Tuning a nanobody against an Acinetobacter DUF4102 protein

The target is a DUF4102 domain-containing protein from Acinetobacter.

Target sequence: MPKVIISLSDSKIKSVISTHKKSLDRNIKLSDGGSLYLLLDKKDGVYWRFDYVRPITKKRATIAIGVYPAYSLAKARSKRNEFREQLTQNLDPQF

Starting nanobody, numbered sequentially: QVQLVESGGGLVQAGGSLRLSCAASGRTSSVNLMGWFRQAPGKEREFVAAISYNSVFIYYADSVKGRFTISRDNAKNTVYLQMNSLKPEDTAVYYCAASKYAYLYNVGTGEFDYWGQGTQVTVSS

Predicted starting complex, target first:
């Protein structure tokens, strides 16, 4: 399939945050791939999240990584890579 | 649960135009990106266009840029695909799709949670 979208950037994130503040009418999720996404909530919060399936129980879980922009895009991507490596080893990042 | 219903497909001569519609119903607040994929006989379903709820993110496949325009009317929970300068290679079943994400790193079928039944577009030479 042709690739249509490029990775998130801080400029794109800031643009979406600015637009979201005008209405705050629904949660907005921006995927950065590899189960990493930015959540813009209805209370003007901006959070890095990682959604995954727990290796043993097979239940879905979410890791709250940090708050944007204090927790940077680069740090969030590094944390995603760490979690994905743990998951390939059948380790649960939340233990 | 979100239901997607397409309309507007048909037969048209090359160089012509068609406008597709996709109406969403159900828990529409659980989806953001809405758009279109297409599948020609014997081929894989391929991405065409998508638009986010607030229209901040608009995506087109390279093969349709400049000829197709995606838009949405949030009061009606409907997205539209205006297809101009149609070519025989645009012949396909067009599927409406919706995603929980407003922005995607890679636009593939796996990132879309809900699908319509499809509407046939046939472009004769």
């Amino acid at each position: 399939m042709p690739k249509v979208i490029i990775s998130l950037s801080d400029s794109k994130i800031k643009s979406v945050i600015s637009t979201h503040k005008k209405s705050l009418d629904r949660n907005i999720k921006l995927s950065d791939g590899g189960s990493l996404y930015l959540l813009l909530d209805k209370k003007d919060g901006v959070y890095w999240r990682f959604d995954y399936v727990r290796p043993i129980t097979k239940k879905r879980a979410t890791i709250a990584i940090g708050v944007y922009p204090a927790y940077s895009l680069a740090k969030a991507r590094s944390k995603r890579n760490e979690f994905r490596e743990q998951l390939t080893q059948n380790l649960d990042p939340q233990f | 649960q979100v239901q997607l219903v397409e309309s507007g497909g048909g037969l048209v001569q090359a160089g012509g135009s068609l406008r597709l519609s996709c109406a969403a119903s159900g828990r529409t607040s659980s989806v953001n990106l809405m758009g279109w994929f297409r599948q020609a006989p014997g081929k894989e379903r391929e991405f065409v266009a998508a638009i986010s709820y607030n229209s901040v993110f608009i995506y087109y496949a390279d093969s349709v840029k400049g000829r197709f325009t995606i838009s949405r009317d949030n009061a009606k929970n409907t997205v539209y695909l205006q297809m101009n300068s149609l070519k025989p290679e645009d012949t396909a079943v067009y599927y409406c799709a919706a995603s929980k994400y407003a922005y995607l790193y890679n636009v593939g079928t796996g990132e879309f949670d809900y699908w319509g039944q499809g509407t046939q577009v046939t472009v004769s030479s």

All structures and outcomes here come from comparing computer predictions, not from measurements.

Problem: With V56T and L104A, would the binder be predicted to hold the target more firmly?

Solution: No, less firmly. V56 in CDR2 only grazes target T19, and L104 in CDR3 grazes target I5, I6 and S31. The mutant has no reliable pose, and such faint contacts don't explain why. The starting sequence remains the working design.

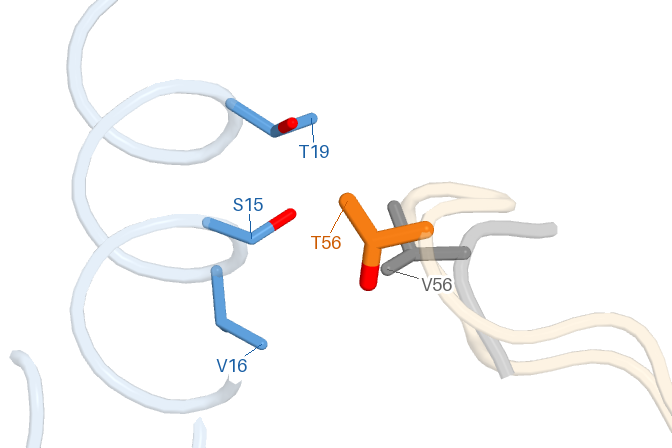
V56T near target S15, V16 and T19, with the old side chain gray, the new one orange and target residues blue. Here and below, any dashes link polar atoms that lie close in one sampled model; only those that persist from model to model count as bonds in the text.

Problem: Do Y101F and Y105S strengthen or weaken the modelled complex?

Solution: They strengthen it, and both are kept. In CDR3, F101 rests against target K29, S31 and Y37 just as tyrosine does. S105 gives up packing on target S7 but hydrogen bonds to the target's G33 backbone, which a short polar side chain may reach more easily. Binder K100 also gains a salt bridge to target D51.

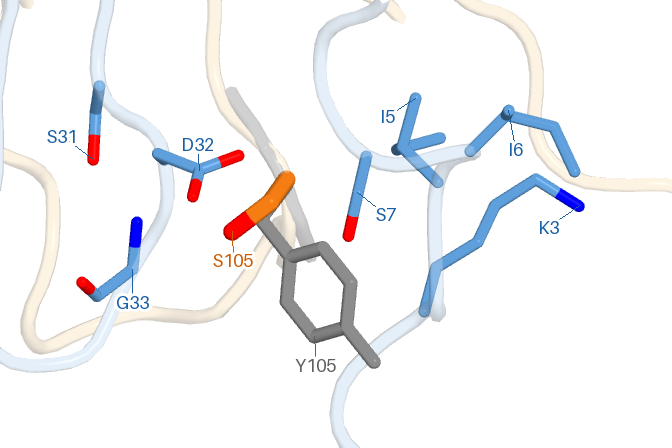
Y105S with target K3, I5, I6, S7, S31, D32 and G33.

Problem: Does Y103F weaken the predicted interaction?

Solution: No, it tightens, and F103 joins the working design. This CDR3 residue loses a hydrogen bond to the target's I6 backbone but adds I6, S7 and K12 to its packing against target L8 and L30. Its backbone bond to target S31 survives. Without the hydroxyl, the ring probably sits better among these largely greasy neighbors.

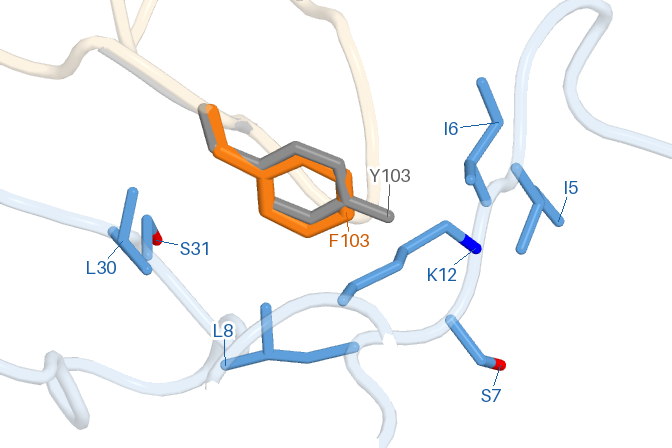
Y103F with target I5, I6, S7, L8, K12, L30 and S31.

Problem: True or false: F57Y with F101A boosts predicted affinity.

Solution: False; it drops sharply, with no dependable pose, so neither stays. Alanine removes the ring lying on target K29, S31 and Y37, while tyrosine adds a polar group to the CDR2 ring touching target V16. Either could be costly.

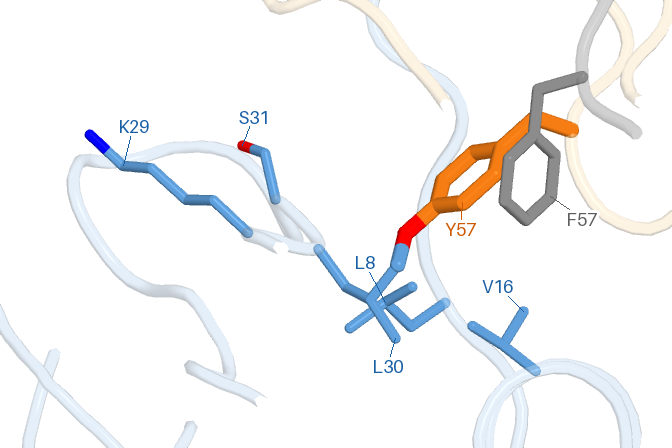
F57Y with target L8, V16, K29, L30 and S31.

Problem: Would S29N and F101H give a firmer modelled grip?

Solution: No, a much looser one, and the pair is dropped. No convincing pose emerges. S29 in CDR1 only brushes target R26, so the smaller, more polar ring at binder position 101 is the likelier cause, though it is not tested alone.

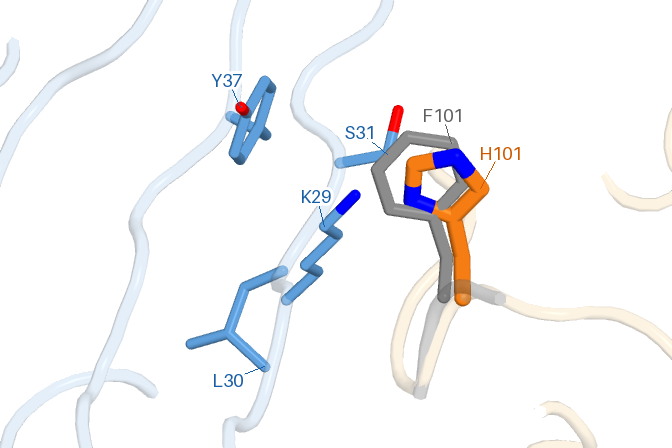
F101H with target K29, L30, S31 and Y37.

Problem: Are F101Y and S105Y expected to strengthen or weaken the complex?

Solution: They weaken it greatly and are discarded. Y101 keeps the same partners. Y105 packs against target I5 and D32 but lacks serine's hydrogen bonds to the backbone of target D32 and G33, suggesting that bulk is a poor substitute for them.

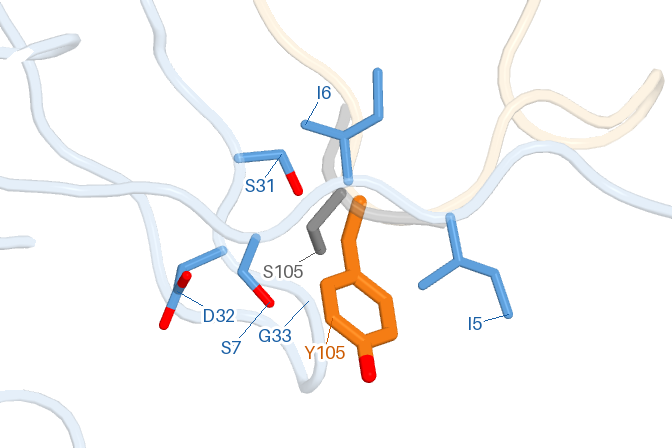
S105Y with target I5, I6, S7, S31, D32 and G33.

Problem: Do S29W and S105F weaken the computed interaction?

Solution: Yes, so the working design stands. W29 gets no more from target R26 than serine does. F105 leans on target I5, D32 and G33, but it too forfeits serine's side-chain hydrogen bonds.

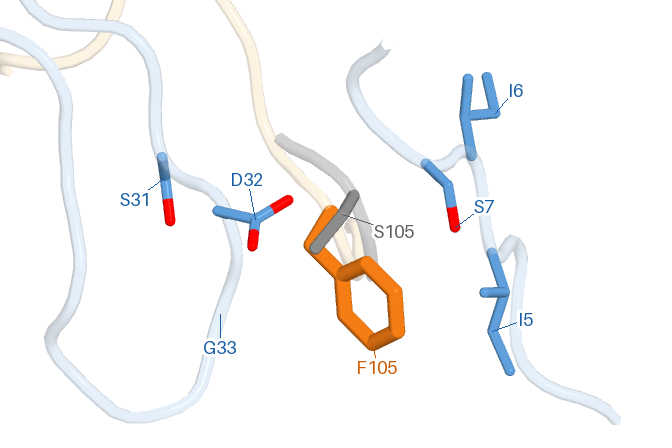
S105F with target I5, I6, S7, S31, D32 and G33.

Problem: True or false: F57L with L104I raises predicted affinity.

Solution: False; it falls steeply, and both are set aside. L57 still meets target V16, and I104 stays marginal, near target S31. Leucine offers less surface than a ring, but the contacts don't account for so large a loss.

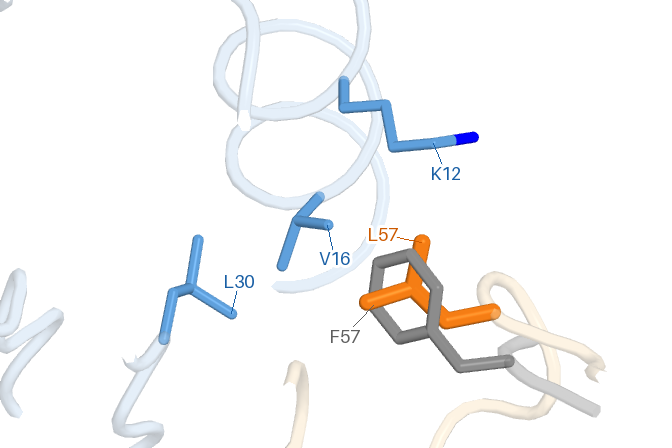
F57L with target K12, V16 and L30.

Problem: Had the binder carried V107Q, would it be expected to hold on more firmly?

Solution: No, less firmly, so valine stays. V107 in CDR3 packs against target V4 and shares a backbone hydrogen bond with it. Glutamine only skims target V4 and I6, and binder F47 loses its own contact with V4. This hydrophobic stretch seems to prefer a nonpolar partner.

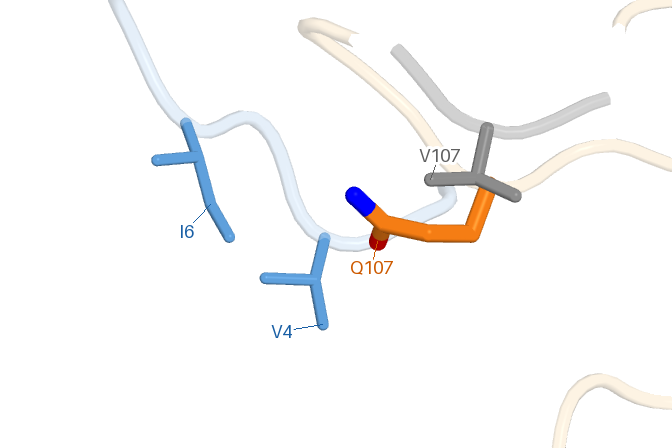
V107Q with target V4 and I6.

Problem: Do F103K and V107A strengthen or weaken the predicted complex?

Solution: They weaken it severely, and neither is kept. K103 hydrogen bonds to the target's I6 backbone, but loses packing on target I6, K12 and L30 and the backbone bond to S31. A107 makes no lasting contact. Trading a ring for a charge while trimming valine probably strips away too much hydrophobic surface.

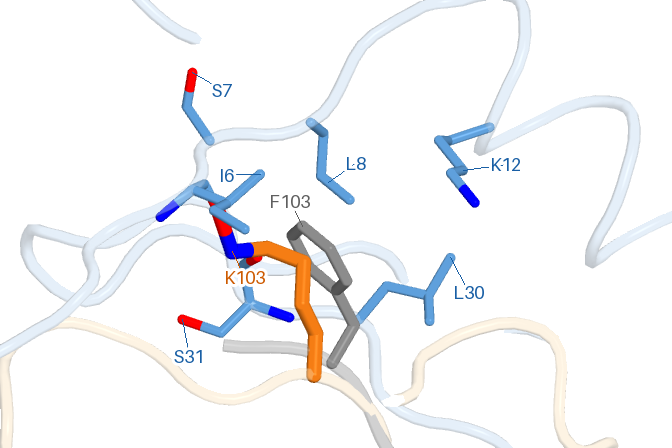
F103K with target I6, S7, L8, K12, L30 and S31.

Problem: Do F101W and L104D weaken the modelled interaction?

Solution: Yes, greatly, and the mutant is dropped. W101 adds target L30 to its partners, but binder F103 loses touch with target K12. D104 barely reaches target S31. The larger ring may shift the loop, or the new charge may be poorly accommodated.

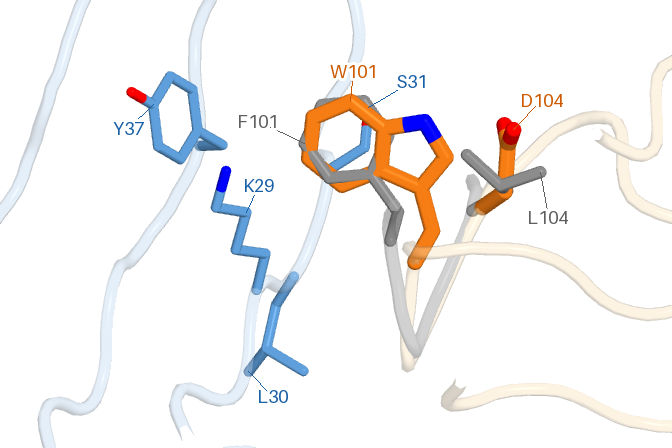
F101W and L104D with target K29, L30, S31 and Y37.

Problem: True or false: Y53T with L104G improves predicted affinity.

Solution: False; it plunges, with no trustworthy pose, so both are left behind. Y53 in CDR2 lies against target R26, a favorable pairing of ring and arginine that threonine cannot reproduce. Glycine may also make CDR3 too flexible.

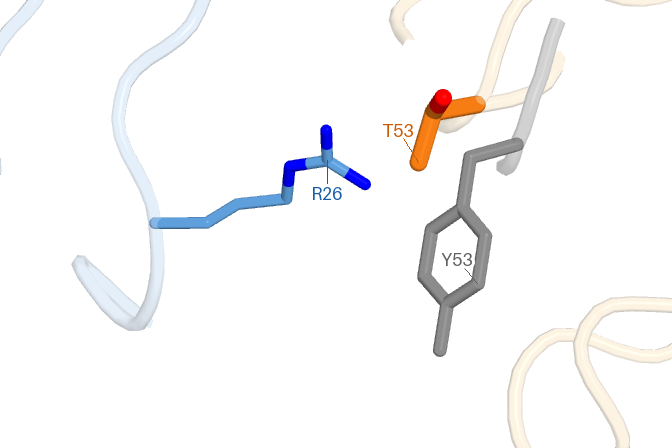
Y53T with target R26.

Problem: With F101Y and A102L, would the modelled hold be firmer?

Solution: No, it is looser, and the working design is unchanged. Y101 keeps the usual partners. L102 retains alanine's backbone bond to target K29 and adds packing on target V16, I28 and L30. The added contacts don't explain the loss; crowding or the tyrosine hydroxyl might.

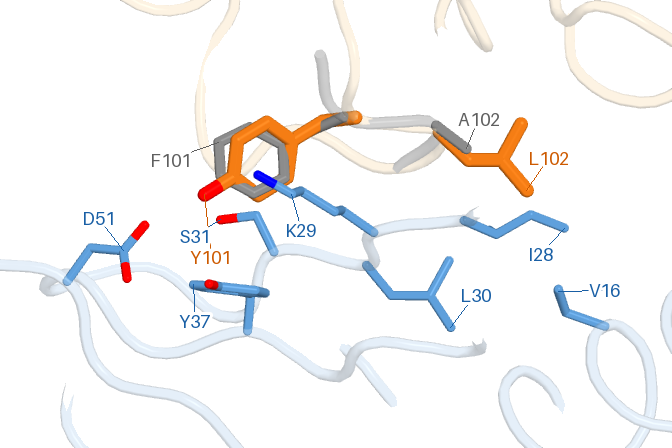
F101Y and A102L with target V16, I28, K29, L30, S31, Y37 and D51.

Problem: Are F101P and N106S predicted to strengthen or weaken the complex?

Solution: They weaken it greatly and are not kept. P101 no longer reaches target Y37, and binder F103 loses target K12. Proline may also distort the neighboring backbone pairing. CDR3 position 106 stays at the fringe, near target V4 and I5.

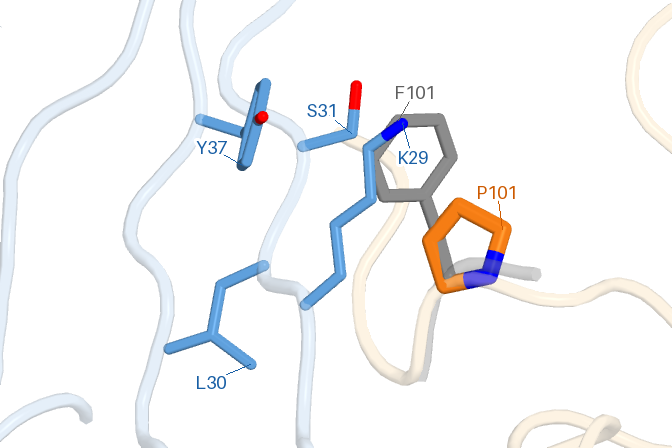
F101P with target K29, L30, S31 and Y37.

Problem: Do S29Y and F103L weaken the computed interaction?

Solution: Yes, severely, leaving no credible pose, so both are discarded. Binder S29 has little contact to lose. Leucine may be unable to span target I6, S7, L8, K12 and L30 as the ring does, though the two changes can't be separated.

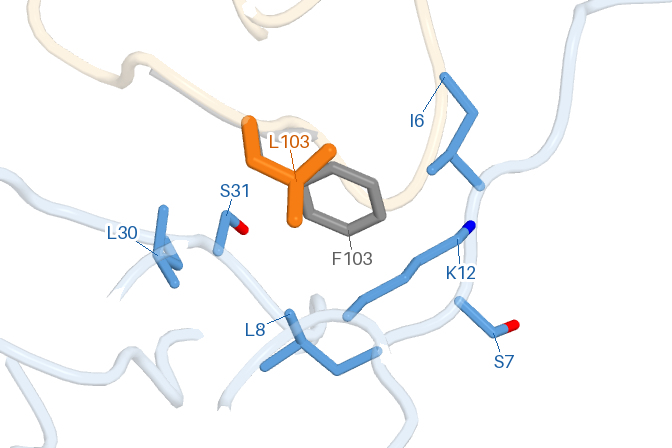
F103L with target I6, S7, L8, K12, L30 and S31.

Problem: True or false: S29D with N106T lifts predicted affinity.

Solution: True, and both enter the working design. D29 only brushes target R26, and T106 target I5, while binder K100 gains packing on target K29. Direct contacts explain little, but a negative charge near the arginine may help.

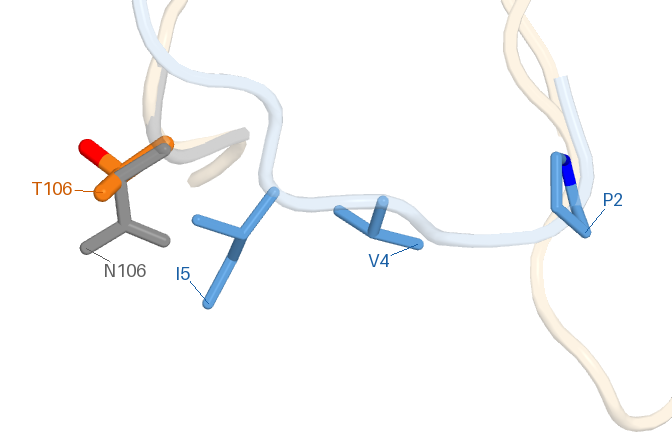
N106T with target P2, V4 and I5.

Problem: Would N32D and V107L be predicted to firm up the binder's hold?

Solution: Yes, and both are kept. L107 packs on target I5 in place of V4. Binder D32, in CDR1, stays in light contact with target R26 and I28, while the backbones of binder T28 and D29 gain hydrogen bonds to R26. Binder S105 loses bonds to target S31 and D32, but added negative charge near the arginine and a longer greasy side chain may outweigh that.

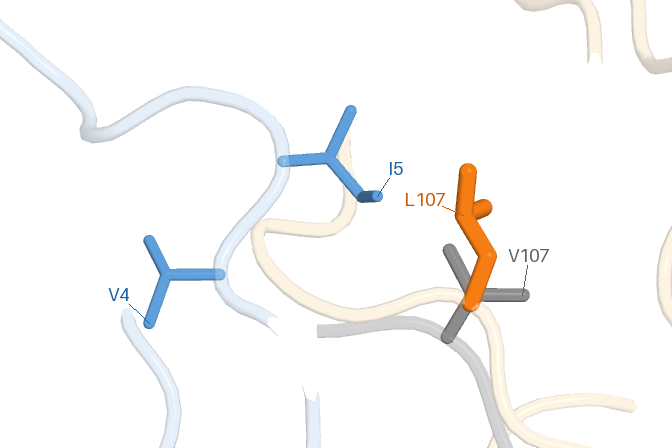
V107L with target V4 and I5.

This mutant is the best overall, predicted to bind far better than the start and with a confidently modelled interface. It carries S29D, N32D, Y101F, Y103F, Y105S, N106T and V107L.

Final sequence: QVQLVESGGGLVQAGGSLRLSCAASGRTDSVDLMGWFRQAPGKEREFVAAISYNSVFIYYADSVKGRFTISRDNAKNTVYLQMNSLKPEDTAVYYCAASKFAFLSTLGTGEFDYWGQGTQVTVSS

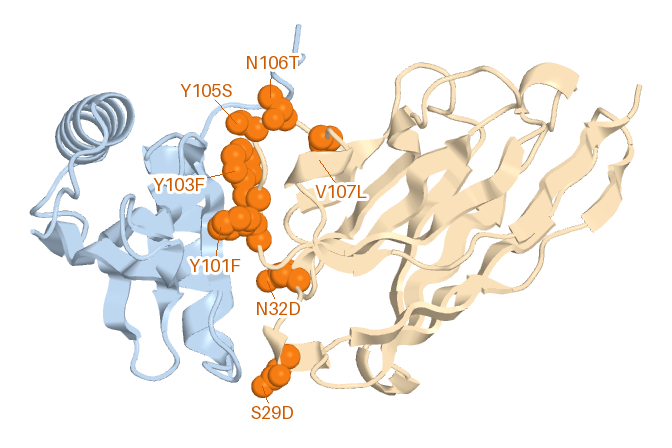
The whole final complex, with the target pale blue, the binder pale orange and side chains that differ from the start as orange spheres.

The predictions favor a CDR3 that pairs its backbone with the target's strand, through binder positions 102 and 103 to target K29 and S31. They favor phenylalanine at 103, against target I6, L8 and L30, and at 101, against target K29, S31 and Y37. Position 105 appears to suit a small polar residue, and 107 a hydrophobic one beside target V4 and I5. Binder K100 supplies a salt bridge to target D51.

Outside CDR3, the favored designs keep the rings of Y53 on target R26 and F57 on target V16, with acidic CDR1 residues near R26. The predictions argue against glutamine at 107 and, from paired changes only, against replacing either CDR3 phenylalanine, enlarging 102 or 105, or disturbing L104 despite its slight contact.